Scientist: The target is a ribosomal subunit interface protein from a Patescibacteria bacterium: MNIYFQTKSVEINQREKNFMAHRLYLFNTFFSWDTNAYIDIERTRPSHHGDDLYYVSIKIDDPQNQYFTEEYQENIRKAFDQAYRDMFRVVRSHRNKSRNLARRAGAKIKKLLKKRR

The starting design is a 69-residue minibinder: NEFSEDEEILLMNLQILKKALKKYKKELEENPGGEDSKEIERKYKELKKIYFVISAYLGVEEEDEFLNQ

Predicted structure:
């Protein structure tokens, strides 16, 4: 999975990029997509003269389907965290992965809980 | 709404995960810096990731003490 960042009116450092990338790698561990992911981040102005809002969107290009989530929140981390959580809901809705996830997660749990023989 | 058969398996996995996470968290708190603490911490971190993934996929609420940060 290759991860691309685009920003508008905001700067993000490498540590922030690494955090978001590690989250997407975790997502990909269970869904095994060999594809590109795009993270768009923008600082926007609220319509009510309040504090700035931050936009984050996550797009995952899959050959058969595109997954897209977006959020507006008070800071980048919160917007990203919510868009990232939304991505799991979108995957469940569009492509029932419950059997695959149950199999993969069950195997990992069993291995982690197994004592040395 | 009703969960599918496969989603019910995921819910069972969540209960197993909650129990294991509580056990390992208690062990880490009671024996900080012990020789087994690195392996227990590794298992705790990996189980937390799985717990988050299943919870997010099903749309169920995580317990506050296990929120992934």
């Amino acid at each position: 999975m290759n991860i691309y960042f685009q920003t508008k009116s905001v700067e993000i450092n490498q540590r922030e990029k690494n955090f978001m990338a590690h989250r997407l790698y975790l997502f990909n561990t269970f869904f095994s997509w060999d594809t590109n992911a795009y993270i768009d981040i923008e600082r926007t102005r609220p319509s009510h003269h309040g504090d700035d809002l931050y936009y984050v969107s996550i797009k995952i290009d899959d050959p058969q389907n595109q997954y897209f989530t977006e959020e507006y929140q008070e800071n980048i981390r919160k917007a990203f965290d919510q868009a990232y959580r939304d991505m799991f809901r979108v995957v469940r809705s569009h492509r029932n992965k419950s059997r695959n996830l149950a199999r993969r997660a069950g195997a990992k749990i069993k291995k982690l809980l197994k004592k040395r023989r | 709404n009703e969960f599918s058969e496969d989603e019910e398996i995921l819910l069972m996995n969540l209960q197993i995960l909650k129990k294991a996470l509580k056990k390992y968290k208690k062990e880490l708190e009671e024996n900080p810096g012990g020789e087994d603490s690195k392996e227990i911490e590794r298992k705790y971190k990996e189980l937390k990731k799985i717990y988050f993934v299943i919870s997010a996929y099903l749309g169920v609420e995580e317990e506050d003490e296990f929120l992934n940060q």

How does it sit?

Colleague: Two binder helices lie against a largely helical site. The first runs along target S98 to L113. The second reaches from target L112 and L113 to a hydrophobic patch around L26, F30 and F88. Acidic binder residues pair with target R85, R92 and R99. Every structure and outcome here comes from computation, not from measured affinity.

Scientist: In the first trial, is the binder improved by L to F at position 17?

Colleague: It appears not; predicted binding worsens sharply. Binder L17, in the first helix, rests against target I109. With phenylalanine, no reliable bound arrangement emerges, so the ring may be too bulky, though there are no new contacts to judge by.

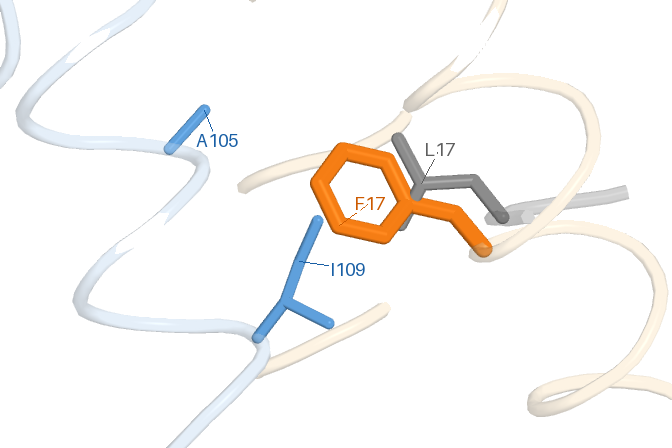
L to F at position 17 near target A105 and I109, with the old side chain gray, the new one orange and target residues blue. Dashes in these pictures mark polar contacts in a single prediction; a bond that most other predictions lack is treated as absent in the text.

Scientist: Sort V to I at position 53, in the second helix: stronger binder, weaker binder or no change?

Colleague: Stronger, by prediction, and it becomes the best design so far. Valine touches target L26, F30 and F88; isoleucine keeps those and reaches F31. Its extra carbon probably fills the hydrophobic patch better. Among other adjustments, binder F52 trades target R85 for R23 and L26.

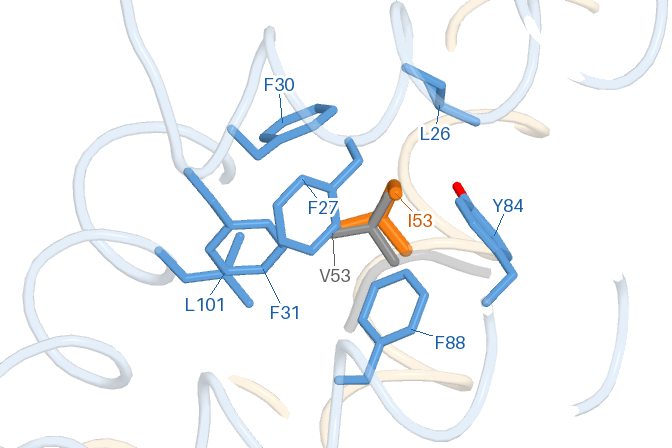
V to I at position 53 among target L26, F27, F30, F31, Y84, F88 and L101.

Scientist: Does K to R at position 49 bring stronger binding than the best design so far?

Colleague: No, predicted binding weakens. Both side chains lie against target L26 from the second helix. Binder F52 loses its own contact with L26, which may outweigh a salt bridge gained between binder E62 and target R85.

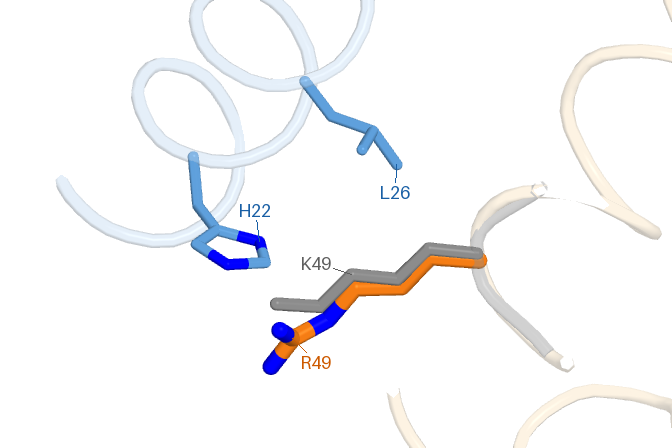
K to R at position 49 beside target H22 and L26.

Scientist: Does E to D at position 7, in the first helix, improve things?

Colleague: It appears not; modelled binding falls steeply. Aspartate keeps glutamate's salt bridge to target R92 and adds a hydrogen bond to S98, but binder I53 loses target F31. The shorter side chain might hold the binder less favorably, though the contacts hardly explain so large a drop.

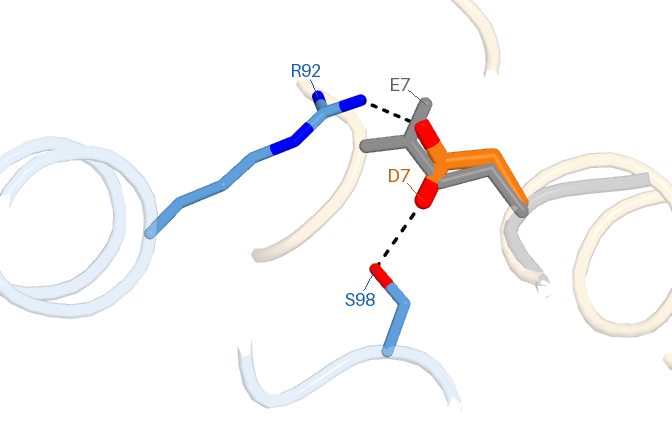
E to D at position 7 with target R92 and S98.

Scientist: Where does D to E at position 6 fall: stronger, weaker or unchanged?

Colleague: Weaker, as computed. Both residues touch target S98 and R99, but only aspartate forms the salt bridge with R99. The longer chain probably misplaces the charge, and binder E62 pairing with target R85 doesn't make up for it.

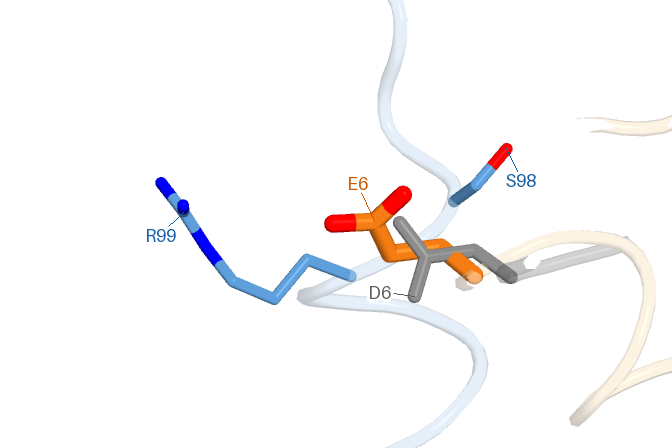
D to E at position 6 with target S98 and R99.

Scientist: Does A to L at position 20 strengthen binding?

Colleague: No, it is predicted to be far weaker. Alanine, in the first helix, only grazes target L113. Leucine makes real contact, but binder Y24 and L47 both lose theirs with L113. The larger residue seems to crowd out its neighbors.

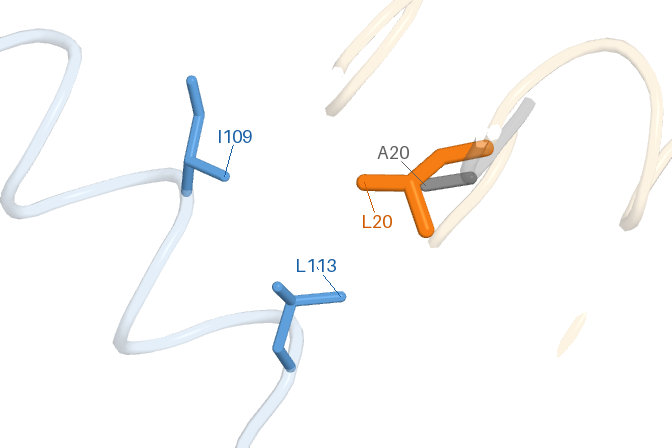
A to L at position 20 near target I109 and L113.

Scientist: Is the binder improved by E to I at position 7?

Colleague: Apparently not; computed binding is much worse. Isoleucine cannot form the salt bridge with target R92 and merely brushes Q64 and S98. The binder shifts: its E2 and F3 meet target R95, while its K49 and F52 leave target L26. Since aspartate also fares badly, both charge and reach may matter here.

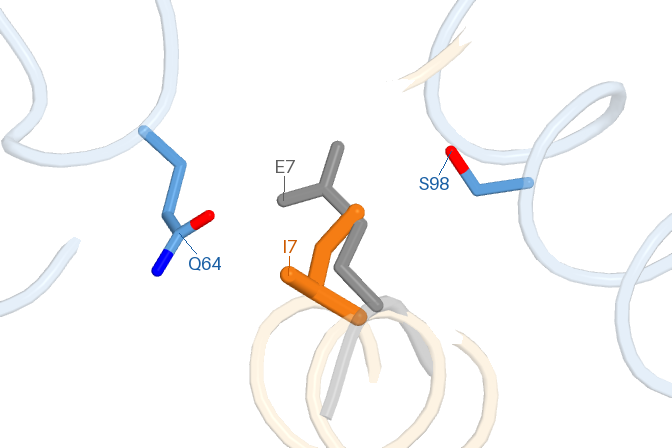
E to I at position 7 near target Q64 and S98, with the old binder laid onto the new pose.

Scientist: Which bin takes K to S at position 49: stronger, weaker or no change?

Colleague: Weaker, in the prediction. Serine still touches target L26, so the contacts don't explain the loss. Lysine may offer that leucine a better surface than either small serine or broad-tipped arginine.

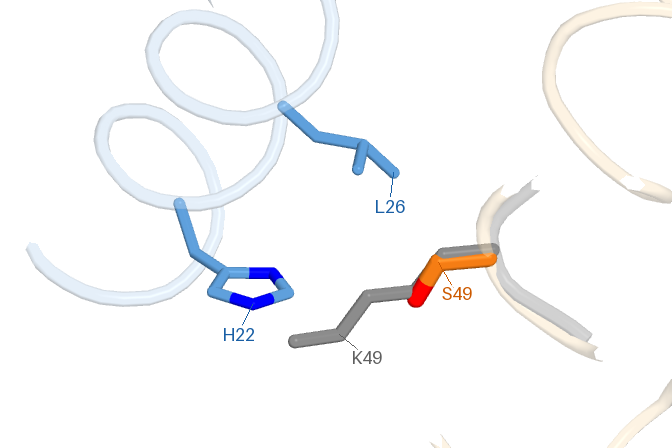
K to S at position 49 beside target H22 and L26.

Scientist: Does A to M at position 56 bind more strongly than the best design so far?

Colleague: Yes, stronger binding is predicted, and the swap is kept. Alanine, late in the second helix, touches only target F88. Methionine also reaches Y84 and R85, and binder E61 comes against R85. A long, flexible, nonpolar chain plausibly suits these rings and the arginine's hydrocarbon stem.

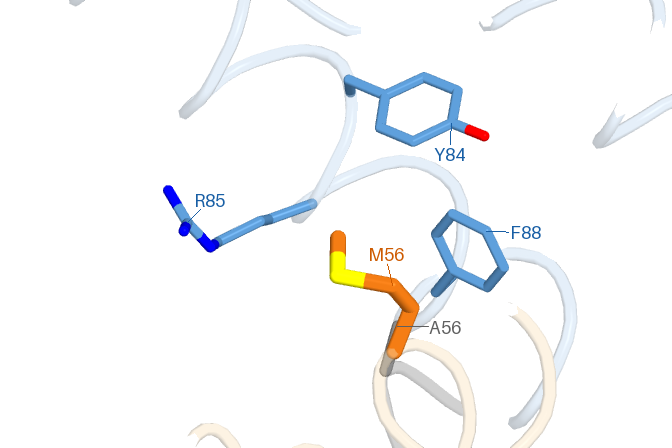
A to M at position 56 with target Y84, R85 and F88.

Scientist: Is N to Q at position 13, in the first helix, an improvement?

Colleague: It appears so; predicted binding strengthens, and this swap is carried forward. Glutamine keeps asparagine's contact with target I109 and adds a hydrogen bond to the backbone of A102, probably thanks to its extra reach. Binder Y57's backbone also gains a hydrogen bond to target R92.

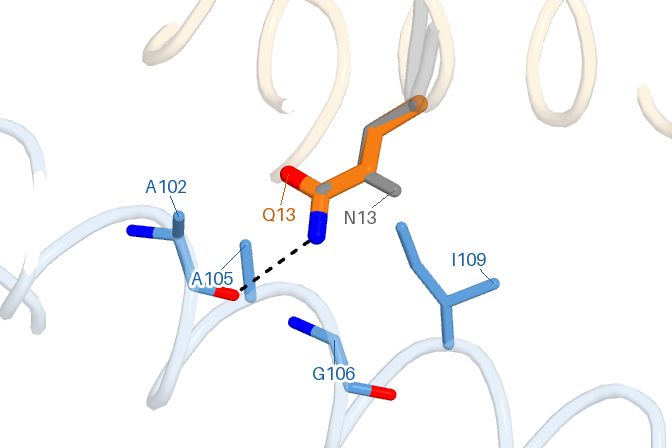
N to Q at position 13 near target A102, A105, G106 and I109.

Scientist: Sort Y to L at position 24: stronger, weaker or no change?

Colleague: Essentially no predicted change, so tyrosine stays. It touches target L113 from the first helix, whereas leucine finds no lasting partner, and binder L47 loses L113 too. This edge of the interface seems to tolerate some loosening.

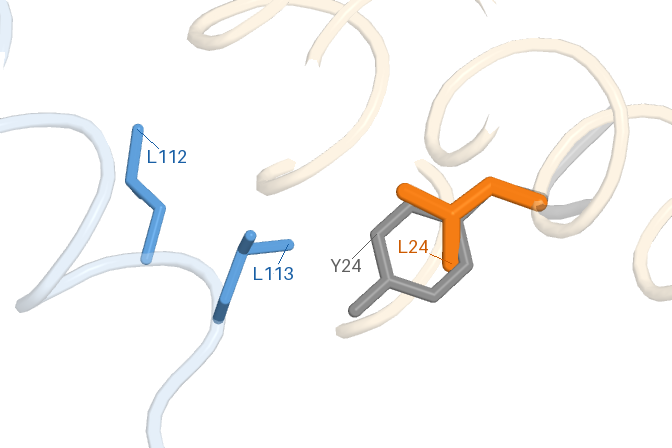
Y to L at position 24 near target L112 and L113.

Scientist: Does F to Y at position 52 bring stronger binding?

Colleague: No; predicted binding roughly matches the best design so far, which stands. Phenylalanine lies against target R23, L26 and Y84. Tyrosine keeps L26 and Y84 and hydrogen-bonds to R23. That bond may only repay the cost of taking the hydroxyl out of water.

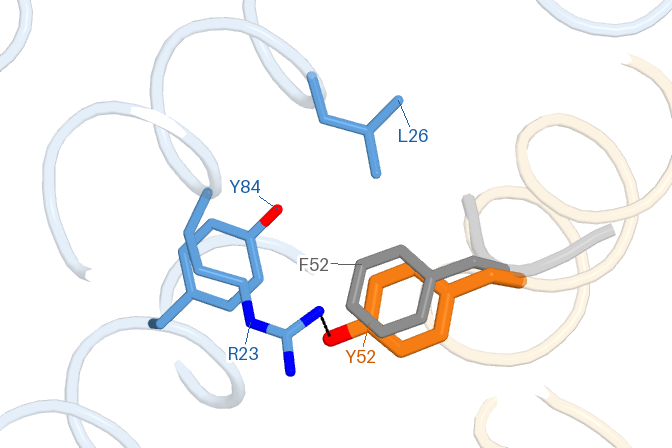
F to Y at position 52 with target R23, L26 and Y84.

Scientist: Does Q to A at position 13 improve the binder?

Colleague: It appears not; expected binding drops a long way. Alanine loses the hydrogen bond to target A102 and scarcely reaches I109. Binder I9, I50 and Y57 also lose target A102, A105 and V91, respectively. Together with asparagine's result, this suggests that reach and a polar tip help seat the binder.

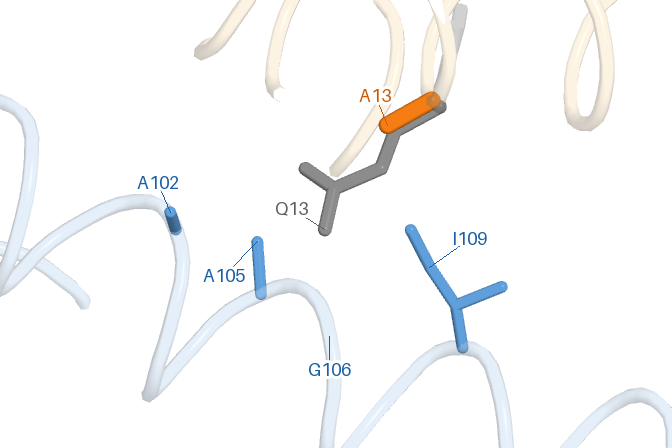
Q to A at position 13 near target A102, A105, G106 and I109.

Scientist: Stronger, weaker or unchanged for K to R at position 45?

Colleague: About unchanged in the model, so it isn't kept. Neither residue makes lasting contact with the target from this spot on the second helix, and the charge is the same.

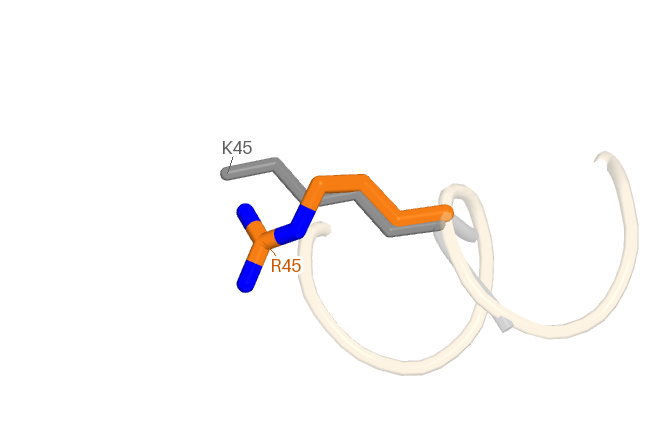
K to R at position 45, with no target residue close enough to draw.

Scientist: Does L to I at position 10 strengthen binding?

Colleague: No, computed binding weakens. Both residues touch target S98, L101 and A102, though binder Y57 loses target K97. Isoleucine branches closer to the backbone, which may spoil the fit or suit the first helix less well.

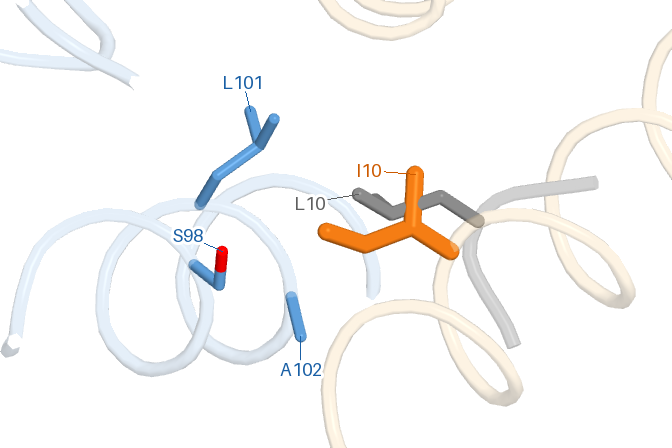
L to I at position 10 with target S98, L101 and A102.

Scientist: Is the binder improved by L to V at position 47?

Colleague: It seems not; predicted binding worsens. Leucine spans target L112 and L113 from the second helix, while valine reaches only L112. Binder A20 picks up L113, but binder I50 loses target A105 and I109. The shorter chain probably loosens this hydrophobic cluster.

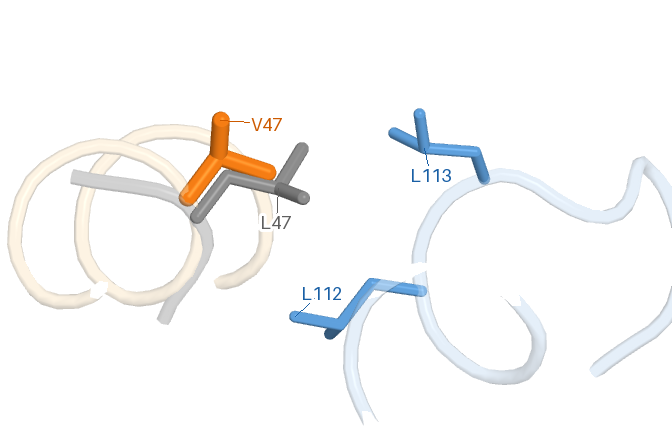
L to V at position 47 with target L112 and L113.

Scientist: How would you sort K to P at position 49?

Colleague: As a weaker binder, by prediction. Proline still touches target L26, but binder L47 loses target L113. Lacking a backbone NH, proline may distort the helix. Arginine and serine also lose ground, however, so lysine itself seems to matter.

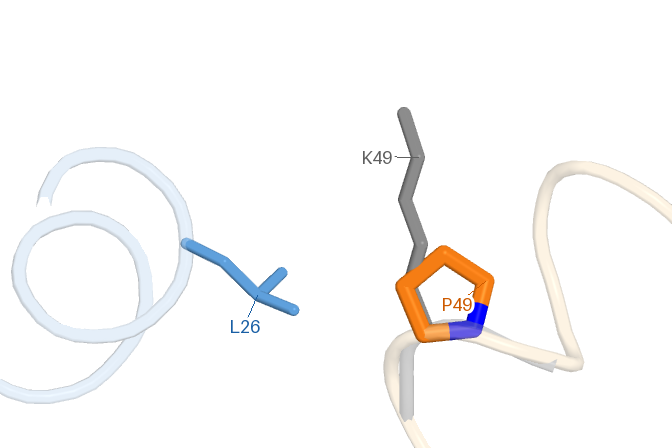
K to P at position 49 beside target L26.

Scientist: Does Y to F at position 57 bring stronger binding than the best design so far?

Colleague: No; modelled binding is about level, and tyrosine remains. Phenylalanine keeps the contacts with target F31, V91, R92, K97, S98 and L101, but the hydrogen bonds to S98 and R92 disappear. That suggests the ring contributes more than the hydroxyl.

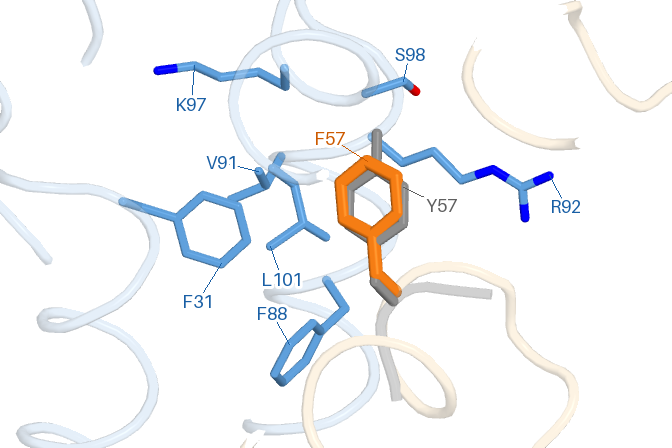
Y to F at position 57 among target F31, F88, V91, R92, K97, S98 and L101.

Scientist: Is D to G at position 6 an improvement?

Colleague: It appears not; predicted binding declines. Glycine gives up the salt bridge with target R99 and hardly touches the site. Binder S4 gains a hydrogen bond to target S98, but binder E7 and L58 lose their bonds to target R92. As with glutamate, losing the R99 pairing is a likely cause.

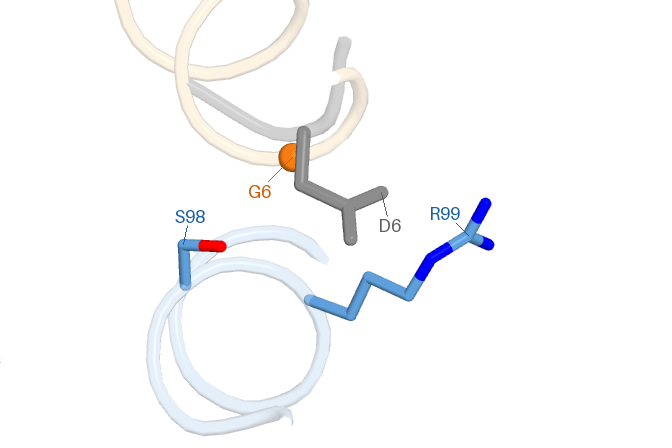
D to G at position 6 near target S98 and R99.

Scientist: Which design comes out best overall?

Colleague: The one with V to I at position 53, A to M at position 56 and N to Q at position 13. It is predicted to bind far better than the start, with a confidently modelled interface.

Its sequence is: NEFSEDEEILLMQLQILKKALKKYKKELEENPGGEDSKEIERKYKELKKIYFIISMYLGVEEEDEFLNQ

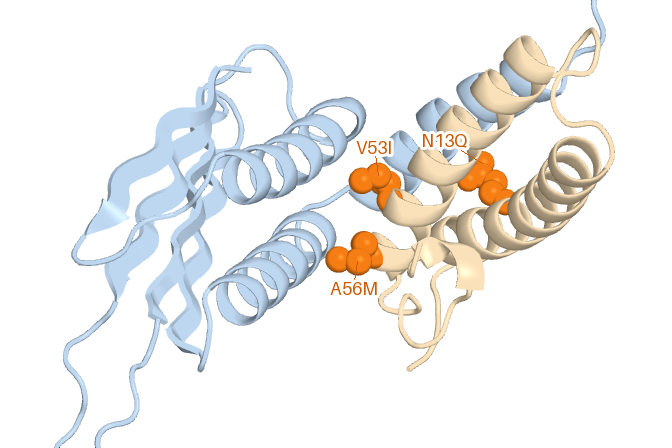
The whole final complex, with the target pale blue, the binder pale orange and the side chains that differ from the start as orange spheres.

Scientist: So what does this target want from a binder?

Colleague: The predictions favor nonpolar side chains that fill the patch around target F31, Y84 and F88: binder I53 and M56, flanked by rings at 52 and 57, where a hydroxyl seems optional. Along target S98 to L113, they favor binder leucines at 10, 17 and 47, with glutamine at 13 reaching the target backbone. Charged residues are particular: binder D6 for target R99, binder E7 for target R92, and binder K49 beside target L26. Binder positions 24 and 45 tolerate the swaps tried. The predictions argue against added bulk at 17 or 20, smaller residues at 13 or 47, and exchanging one acid for the other at 6 or 7.